# Refining a nanobody against RraB

The starting design is a 124-residue nanobody modelled against RraB, a ribonuclease E inhibitor from Actinomycetes.

Target sequence: MGWSLRTMLSRFDRRPIDPEERSPQLGLKYKDLMLLDAIQKQGGDLLAPRHVLHYLYFASSGAAARARDELVAAGWHAQARDPLSEYPDQWGVVAEQHDVVLEPDFVRTATDLMEAVAARGDGEYDGWEASA

Starting nanobody: QVQLVESGGGSVQAGGSLRLSCAASGSTSSISTMAWFRQAPGKGREGVAVISLGTYYADAVKGRFTISQDNAKNTLYLQMNSLKPEDTAMYYCAAAKVVLLSKRLFSPDSYDYWGQGTQVTVSS

Structure prediction before any mutation:
């Protein structure tokens, strides 16, 4: 991160923010920039290594298992999960990495991969979280 | 460590309104997500409304309930209008240290801190 996330986010406050639109400067979706900003506001150093988790959901356990295998092949620790009680017809995949820095290129590459994997299985990429 | 205390519950007739409050104390600067959950007798806890990067509502309450937060960030509110008997439940305030964005917004397992609840009873 060579510049202030607050400054980049404040630049678009004059028009409604579409969280799915990509920043022209970084190529990240605005929802991902907002998440990075929230992490930094908690006193976090975005250059510090973090544990990152991505969540995907699929309409069958078979689709989830195939997506898990794709993510393992791409270098992620991935597990297929039984549905959340709130969404009983959706099988989960959790993909995680440890000791990663949340650089814009990493976040972009990771979220693009998750969206592509979700699309191939007719599933949904539901987002990510990170902790120190 | 964070303590959450709910208030504002009570009994009302169907069609009525209530406003719940949740006072947060302790290490509140560590909180990134706040939410209301509810639990009816014999059922699990279900998510009602969440403030994270935006505001999110369960389908059953959209248009009737409004979640909001005091600018001081120590008090969470739930304005409940057009109440129905189905809204009868113990209502819980919950908070998480991480920013939640996904289906995990409404999962009780995603939340680190819980209040003890305030009862809402809606009569026919």
């Amino acid at each position: 991160m060579g510049w202030s996330l607050r400054t980049m986010l404040s630049r678009f406050d004059r028009r409604p923010i579409d969280p799915e639109e990509r920043s022209p400067q970084l190529g990240l979706k605005y929802k991902d920039l907002m998440l990075l900003d929230a992490i930094q506001k908690q006193g976090g150093d975005l250059l510090a290594p973090r544990h990152v988790l991505h969540y995907l959901y699929f309409a069958s356990s078979g689709a989830a298992a195939r997506a898990r295998d794709e993510l393992v092949a791409a270098g992620w620790h991935a597990q297929a999960r039984d549905p959340l009680s709130e969404y009983p017809d959706q099988w989960g995949v959790v993909a995680e990495q440890h000791d990663v820095v949340l650089e814009p290129d990493f976040v972009r590459t990771a979220t693009d991969l998750m969206e592509a994997v979700a699309a191939r299985g007719d599933g949904e990429y539901d987002g990510w979280e990170a902790s120190a | 460590q964070v303590q959450l205390v709910e208030s504002g519950g009570g009994s009302v007739q169907a069609g009525g309104s209530l406003r719940l409050s949740c006072a947060a104390s302790g290490s509140t600067s560590s909180i990134s997500t706040m939410a209301w959950f509810r639990q009816a007798p014999g059922k699990g806890r279900e998510g009602v409304a969440v403030i994270s990067l935006g505001t999110y509502y369960a389908d059953a309450v959209k248009g009737r309930f409004t979640i909001s937060q005091d600018n001081a960030k120590n008090t969470l509110y739930l304005q409940m209008n057009s109440l129905k008997p189905e809204d009868t439940a113990m209502y819980y305030c919950a908070a998480a240290k991480v920013v939640l964005l996904s289906k995990r917004l409404f999962s009780p397992d995603s939340y680190d801190y819980w209040g003890q609840g305030t009862q809402v009873t809606v009569s026919s």

The structures and all effects on binding described here are computed rather than measured. Numbering runs sequentially along each chain and follows no antibody scheme.

The nanobody sits across a helical patch and neighbouring strands. On the helical side, its S32 (CDR1), L53 (CDR2) and K97, V99 and L101 (CDR3) meet target M34, L35, A38 and Q42. Further along CDR3, S102, K103 and R104 face the tyrosines and acidic residues of the target's strands. Each round makes a substitution in the best nanobody so far, called the reference.

## Round 1: V99->E

Binder V99 rests against target L35 and A38, and glutamate brings a charge to this nonpolar contact. In silico, the variant matches the reference, so valine stays. E99 touches the same residues, perhaps through its methylene groups, while binder R104 gains a hydrogen bond to the backbone of target D126.

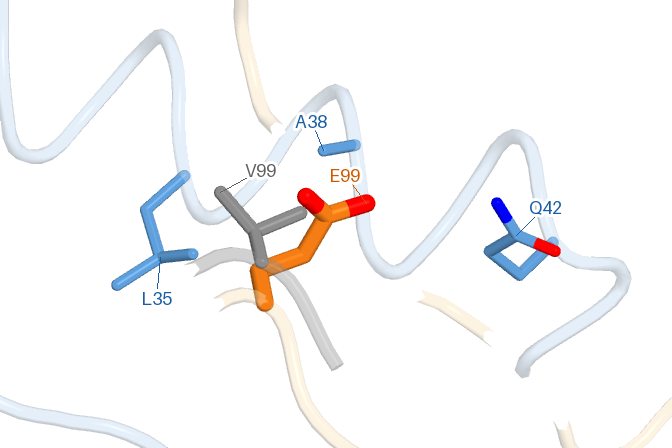
V99->E beside target L35, A38 and Q42, with the old side chain gray, the new one orange and target residues blue. In every panel, a dashed line is a polar contact in that particular model; the text follows the consensus of the predictions, so the two can differ.

## Round 2: K103->R

Binder K103 lies against target Y57, Y87, Q90 and D126, with a hydrogen bond to Q90, a backbone hydrogen bond to D126 and a salt bridge to E124. Arginine performs about equally in silico and is not adopted. It preserves these contacts and adds a salt bridge to D126, suggesting that either long cation suits the site.

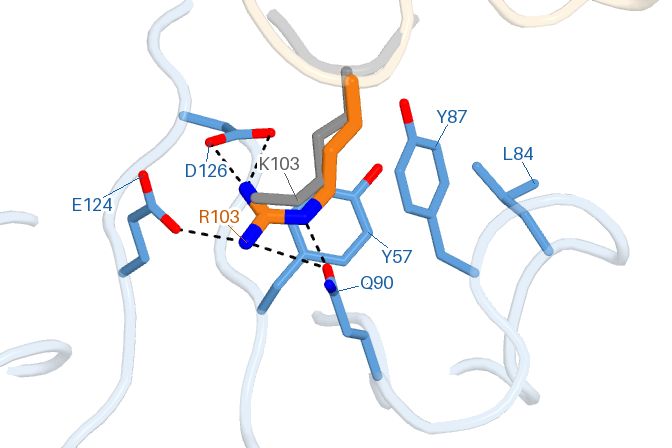
K103->R among target Y57, Y87, Q90, E124 and D126.

## Round 3: S32->T

Threonine adds a methyl group to binder S32, which hydrogen-bonds to target Q42. The variant underperforms in silico and is dropped. It cannot be placed reliably on the target, so crowding by the methyl group is only a possible explanation.

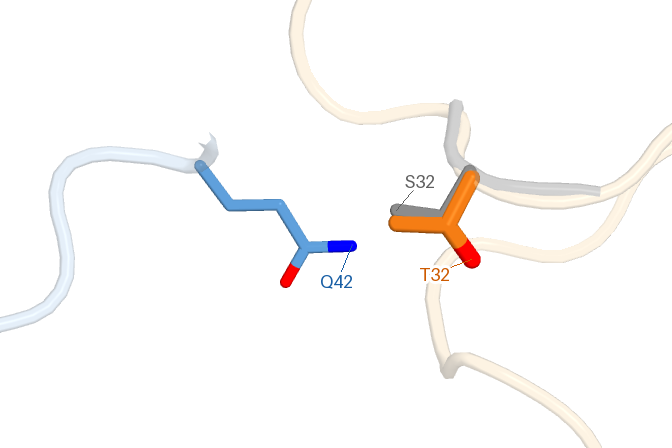
S32->T near target Q42, with the variant laid onto the reference pose.

## Round 4: R104->N

Binder R104 leans on target Y55, hydrogen-bonds to it and forms a salt bridge with E129. With asparagine here, the design underperforms the reference in silico, and arginine remains. The new arrangement is uncertain, but a short, neutral amide probably cannot serve both partners.

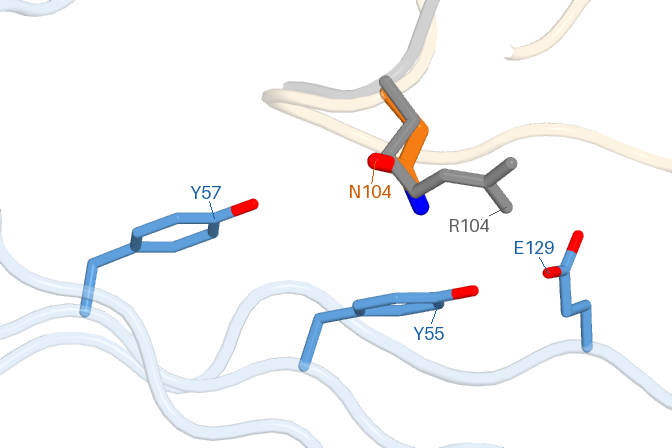
R104->N with target Y55, Y57 and E129.

## Round 5: L101->K

Lysine replaces binder L101, which touches target L35. In silico this substitution underperforms, leaving leucine in place. No dependable binding geometry emerges, though the cost of partly burying a charge is a plausible cause.

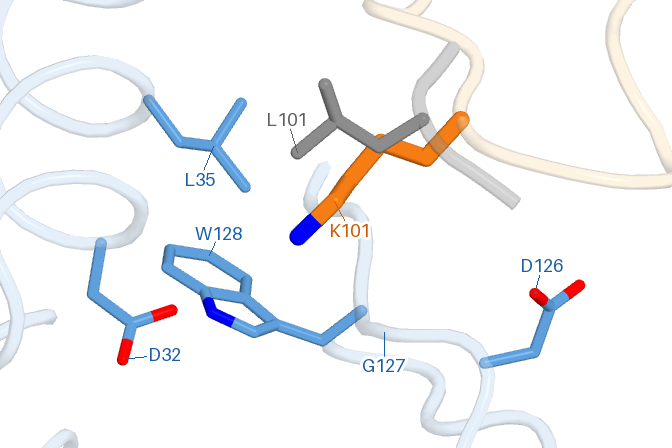
L101->K near target D32, L35, D126, G127 and W128.

## Round 6: R104->K

Lysine preserves the positive charge of binder R104, the partner of target Y55 and E129. The result underperforms in silico and is set aside. Its placement is unresolved, but charge alone appears insufficient: arginine also offers longer reach and a flat guanidinium group that donates hydrogen bonds in several directions.

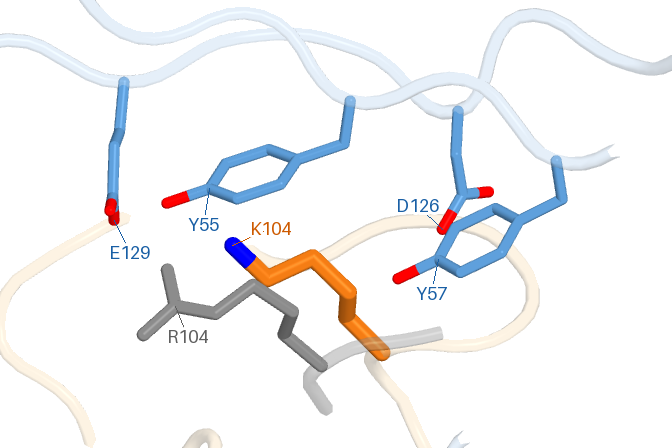
R104->K beside target Y55, Y57, D126 and E129.

## Round 7: S102->E

Binder S102 touches target D126 and hydrogen-bonds to it; glutamate is longer and negatively charged. The variant outperforms the reference in silico and takes its place.

E102 itself has no stable target contact. Elsewhere, binder V98 now meets target S131, and binder L101 meets target Y55 and D126. Backbone hydrogen bonds from binder K97 to target Q42 and from binder K103 to target D126 disappear. The benefit may therefore be indirect, with CDR3 settling differently against the strands.

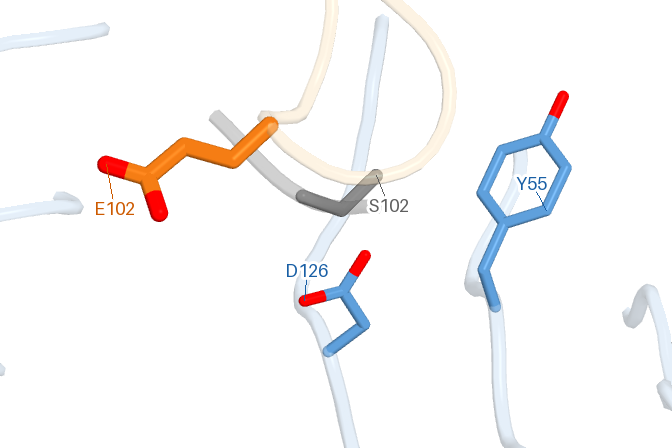
S102->E with target Y55 and D126.

## Round 8: S32->N

Asparagine puts an amide in place of the hydroxyl of binder S32, still hydrogen-bonded to target Q42. This design underperforms badly in silico, so serine is retained. Its contacts cannot be trusted, but together with threonine it suggests that larger polar groups fit poorly here.

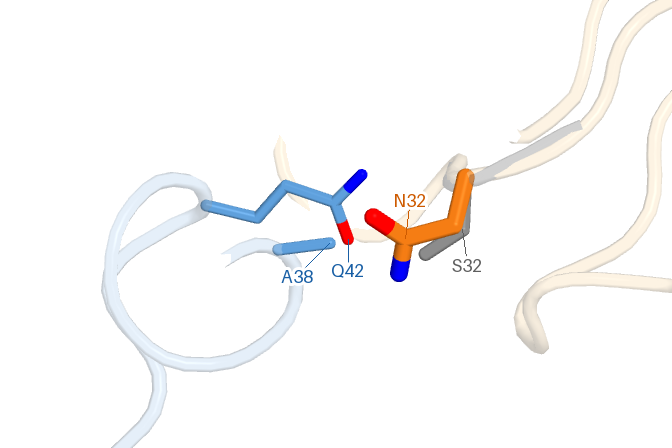
S32->N overlaid on the reference pose, near target A38 and Q42.

## Round 9: L101->Y

In the current reference, binder L101 lies against target Y55 and the stretch from D126 to E129, with a backbone hydrogen bond to E129. Tyrosine underperforms by a wide margin in silico and is discarded. The prediction settles on no convincing complex, possibly because the ring is too bulky for this surface.

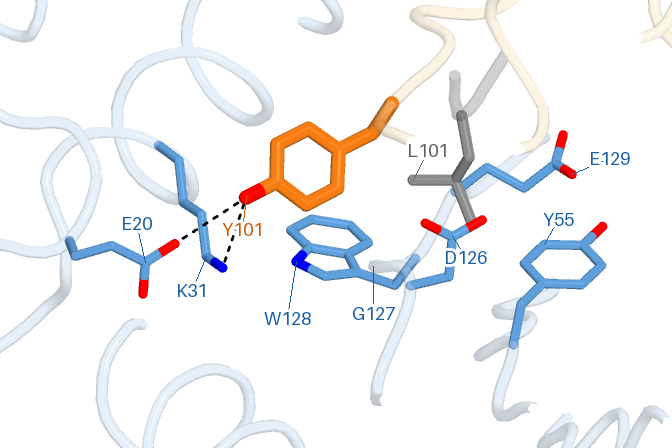
L101->Y with target E20, K31, Y55 and D126 through E129.

## Round 10: V99->F

Binder V99, now touching only target L35, becomes phenylalanine. In silico the variant greatly outperforms the reference, and V99->F/S102->E is carried forward.

F99 spreads across target L35, A38, I39 and Q42, and binder L53 also gains contact with L35. The broad ring probably covers nonpolar helical surface that valine cannot reach, shielding it from water.

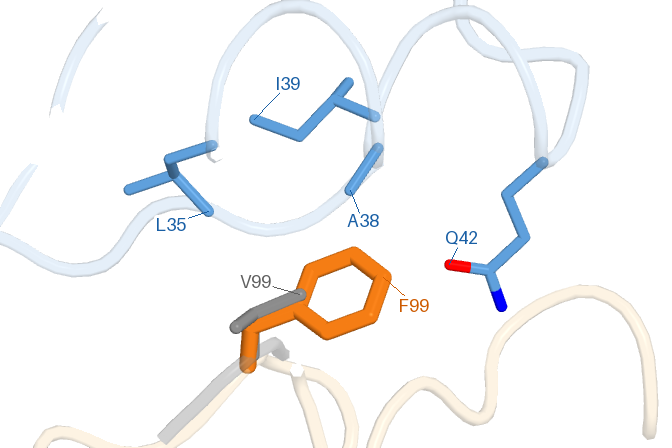
V99->F against target L35, A38, I39 and Q42.

## Round 11: R104->Q

Glutamine removes the charge from binder R104, which presses against target Y55 and E129, hydrogen-bonding to the former and pairing with the latter. The design strongly underperforms in silico and is not kept.

Q104 still touches target Y55 and finds a hydrogen bond to Y57, but the Y55 hydrogen bond and E129 salt bridge are gone. Binder L101 also loses contact with target D126. The new bond apparently cannot make up for these losses.

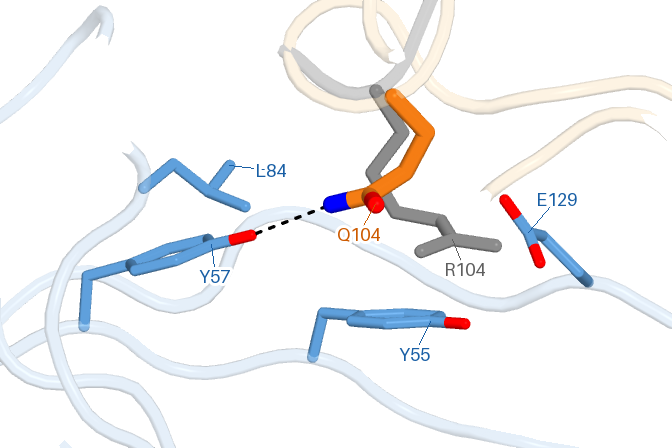
R104->Q among target Y55, Y57, L84 and E129.

## Round 12: F99->L

Leucine offers a smaller hydrophobic group where binder F99 covers target L35, A38, I39 and Q42. It underperforms sharply in silico, so phenylalanine stays. L99 reaches only L35 and A38, and binder I31 loses a backbone hydrogen bond to target Q42. The ring's breadth seems to matter beyond simple hydrophobicity.

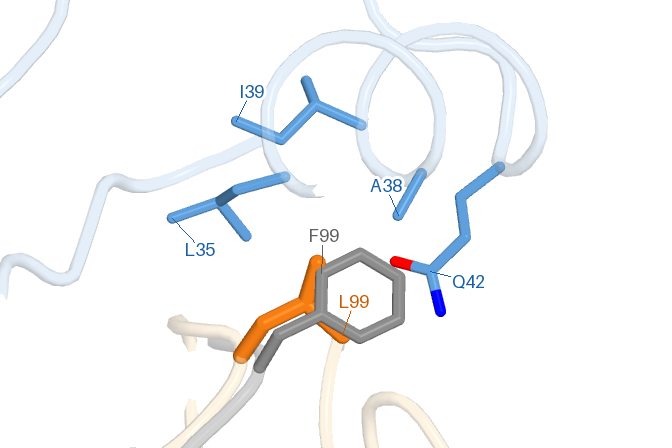
F99->L beside target L35, A38, I39 and Q42.

## Round 13: R104->L

Binder R104, with its polar bonds to target Y55 and E129, is exchanged for nonpolar leucine. In silico, the variant heavily underperforms the reference, which stands. Its position on the target is unclear, but leucine's inability to form either side-chain bond is a likely cause.

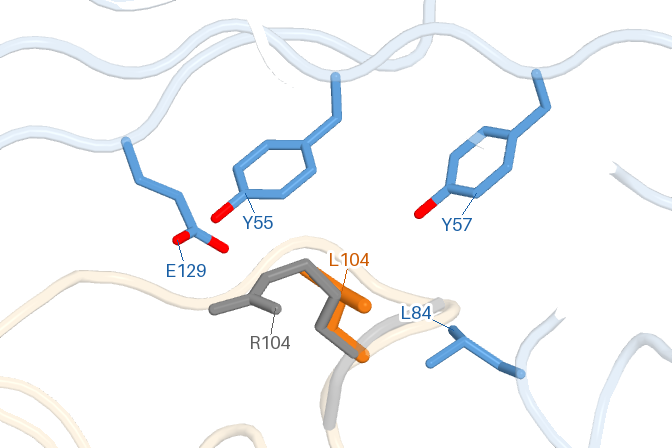
R104->L superimposed on the reference pose, with target Y55, Y57, L84 and E129.

## Round 14: L101->V

Valine shortens binder L101 where it meets target Y55 and D126 through E129. This substitution outperforms the reference in silico and joins those already kept.

V101 holds the same contacts, including the backbone hydrogen bond to target E129. Binder K103 regains its backbone hydrogen bond to target D126, although binder E102 now sits near that like charge and binder V98 loses contact with target A130. A compact nonpolar side chain may let the loop seat more snugly, consistent with the lysine and tyrosine results.

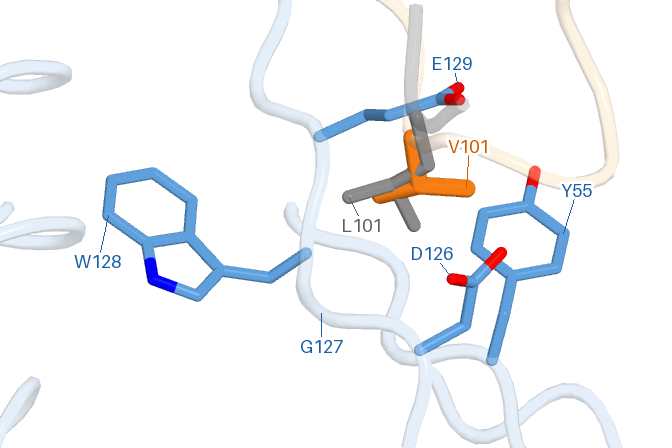
L101->V against target Y55 and D126 through E129.

## Round 15: L100->R

Binder L100 only grazes target E129, and arginine places an opposite charge beside that acid. The variant underperforms severely in silico and is rejected.

R100 does form a salt bridge with E129, and binder K103 gains packing against target Q90. However, binder F99 loses target I39, and the backbone hydrogen bonds from binder I31 to target Q42 and binder V101 to target E129 vanish. The new ion pair seems to come at the expense of the surrounding fit.

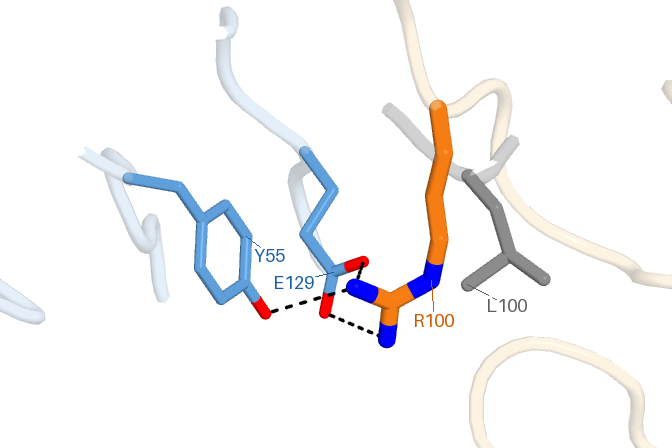
L100->R near target Y55 and E129.

## Round 16: S29->D

Aspartate adds a negative charge at binder S29, a CDR1 residue in glancing contact with target Q42. Performance in silico is essentially unchanged, and serine remains. D29 is just as marginal a contact, so its charge probably stays in solvent.

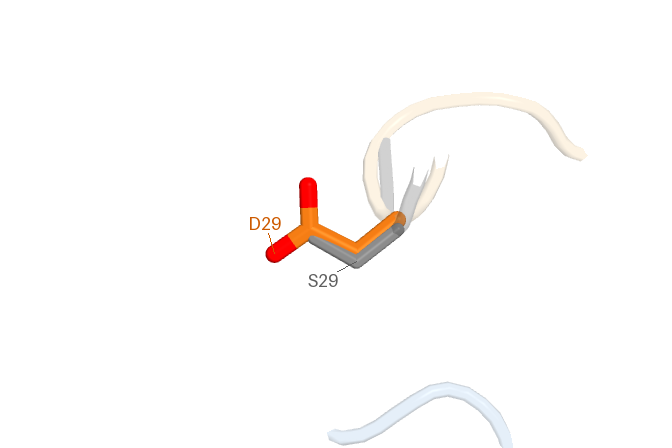
S29->D, with no target residue close enough to be drawn.

## Round 17: V101->H

Histidine brings a polar ring to binder V101, which sits on target Y55 and D126 through E129. In silico it underperforms valine, which is retained.

H101 adds hydrogen bonds to target D126 and E129 but no longer lies against G127 and W128. Binder S29 gains a backbone hydrogen bond to target Q42, and binder V98 regains target A130. Close fit along the strand may be worth more than added hydrogen bonds, which must compete with water.

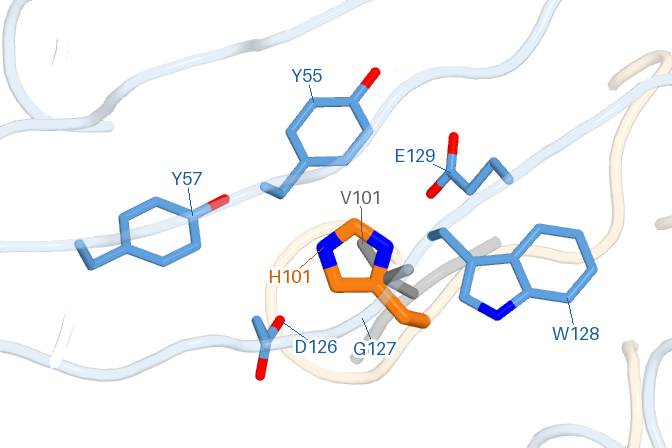
V101->H with target Y55, Y57 and D126 through E129.

## Round 18: L100->M

Flexible, nonpolar methionine replaces binder L100 at the fringe of target E129. The variant is on a par with the reference in silico, so leucine stays. M100 likewise just brushes E129, and presumably leaves the loop undisturbed.

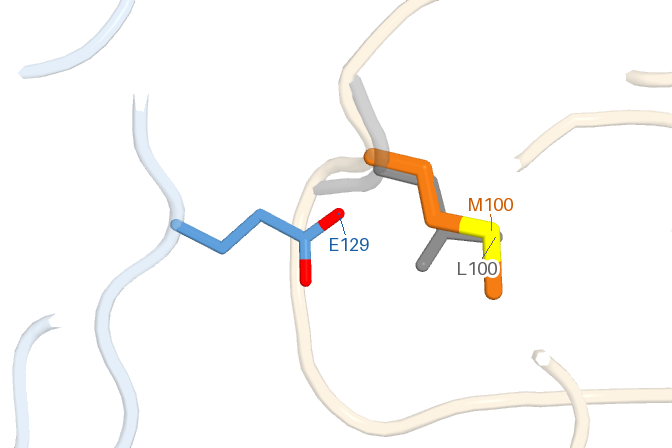
L100->M beside target E129.

## What this target wants from a binder

The best design is V99->F/L101->V/S102->E. It far outperforms the starting nanobody in silico, and its interface is predicted with confidence.

Final nanobody: QVQLVESGGGSVQAGGSLRLSCAASGSTSSISTMAWFRQAPGKGREGVAVISLGTYYADAVKGRFTISQDNAKNTLYLQMNSLKPEDTAMYYCAAAKVFLVEKRLFSPDSYDYWGQGTQVTVSS

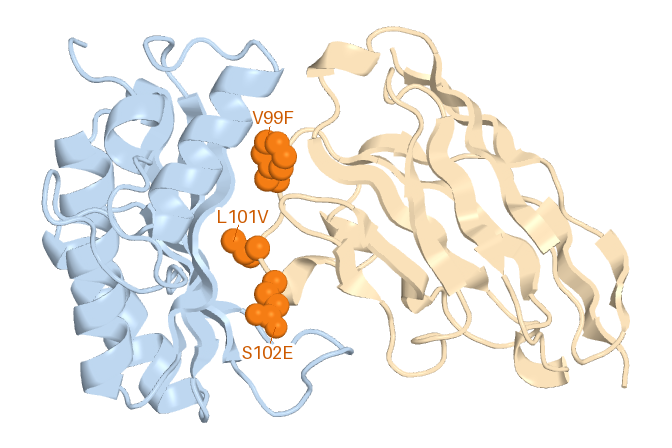
The final complex, with the target pale blue, the binder pale orange and the side chains of V99->F/L101->V/S102->E as orange spheres.

On the helical side, the predictions favor a broad aromatic ring at binder position 99, covering target L35, A38, I39 and Q42, and a small serine at 32 to hydrogen-bond with Q42. On the strands, they favor compact, nonpolar valine at binder 101, arginine at 104 to engage target Y55 and E129, and lysine or arginine at 103 to pair with target E124. Glutamate is preferred to serine at binder 102 despite the nearby target D126, perhaps through its effect on the loop.

Binder positions 29 and 100 are peripheral, accepting aspartate and methionine respectively with no predicted gain. The predictions argue against enlarging 32, shrinking the phenylalanine at 99, putting bulky polar or charged groups at 101, replacing the arginine at 104, or introducing one at 100. Here, an extra salt bridge or hydrogen bond is not expected to improve binding when it costs close packing on the helix or strands.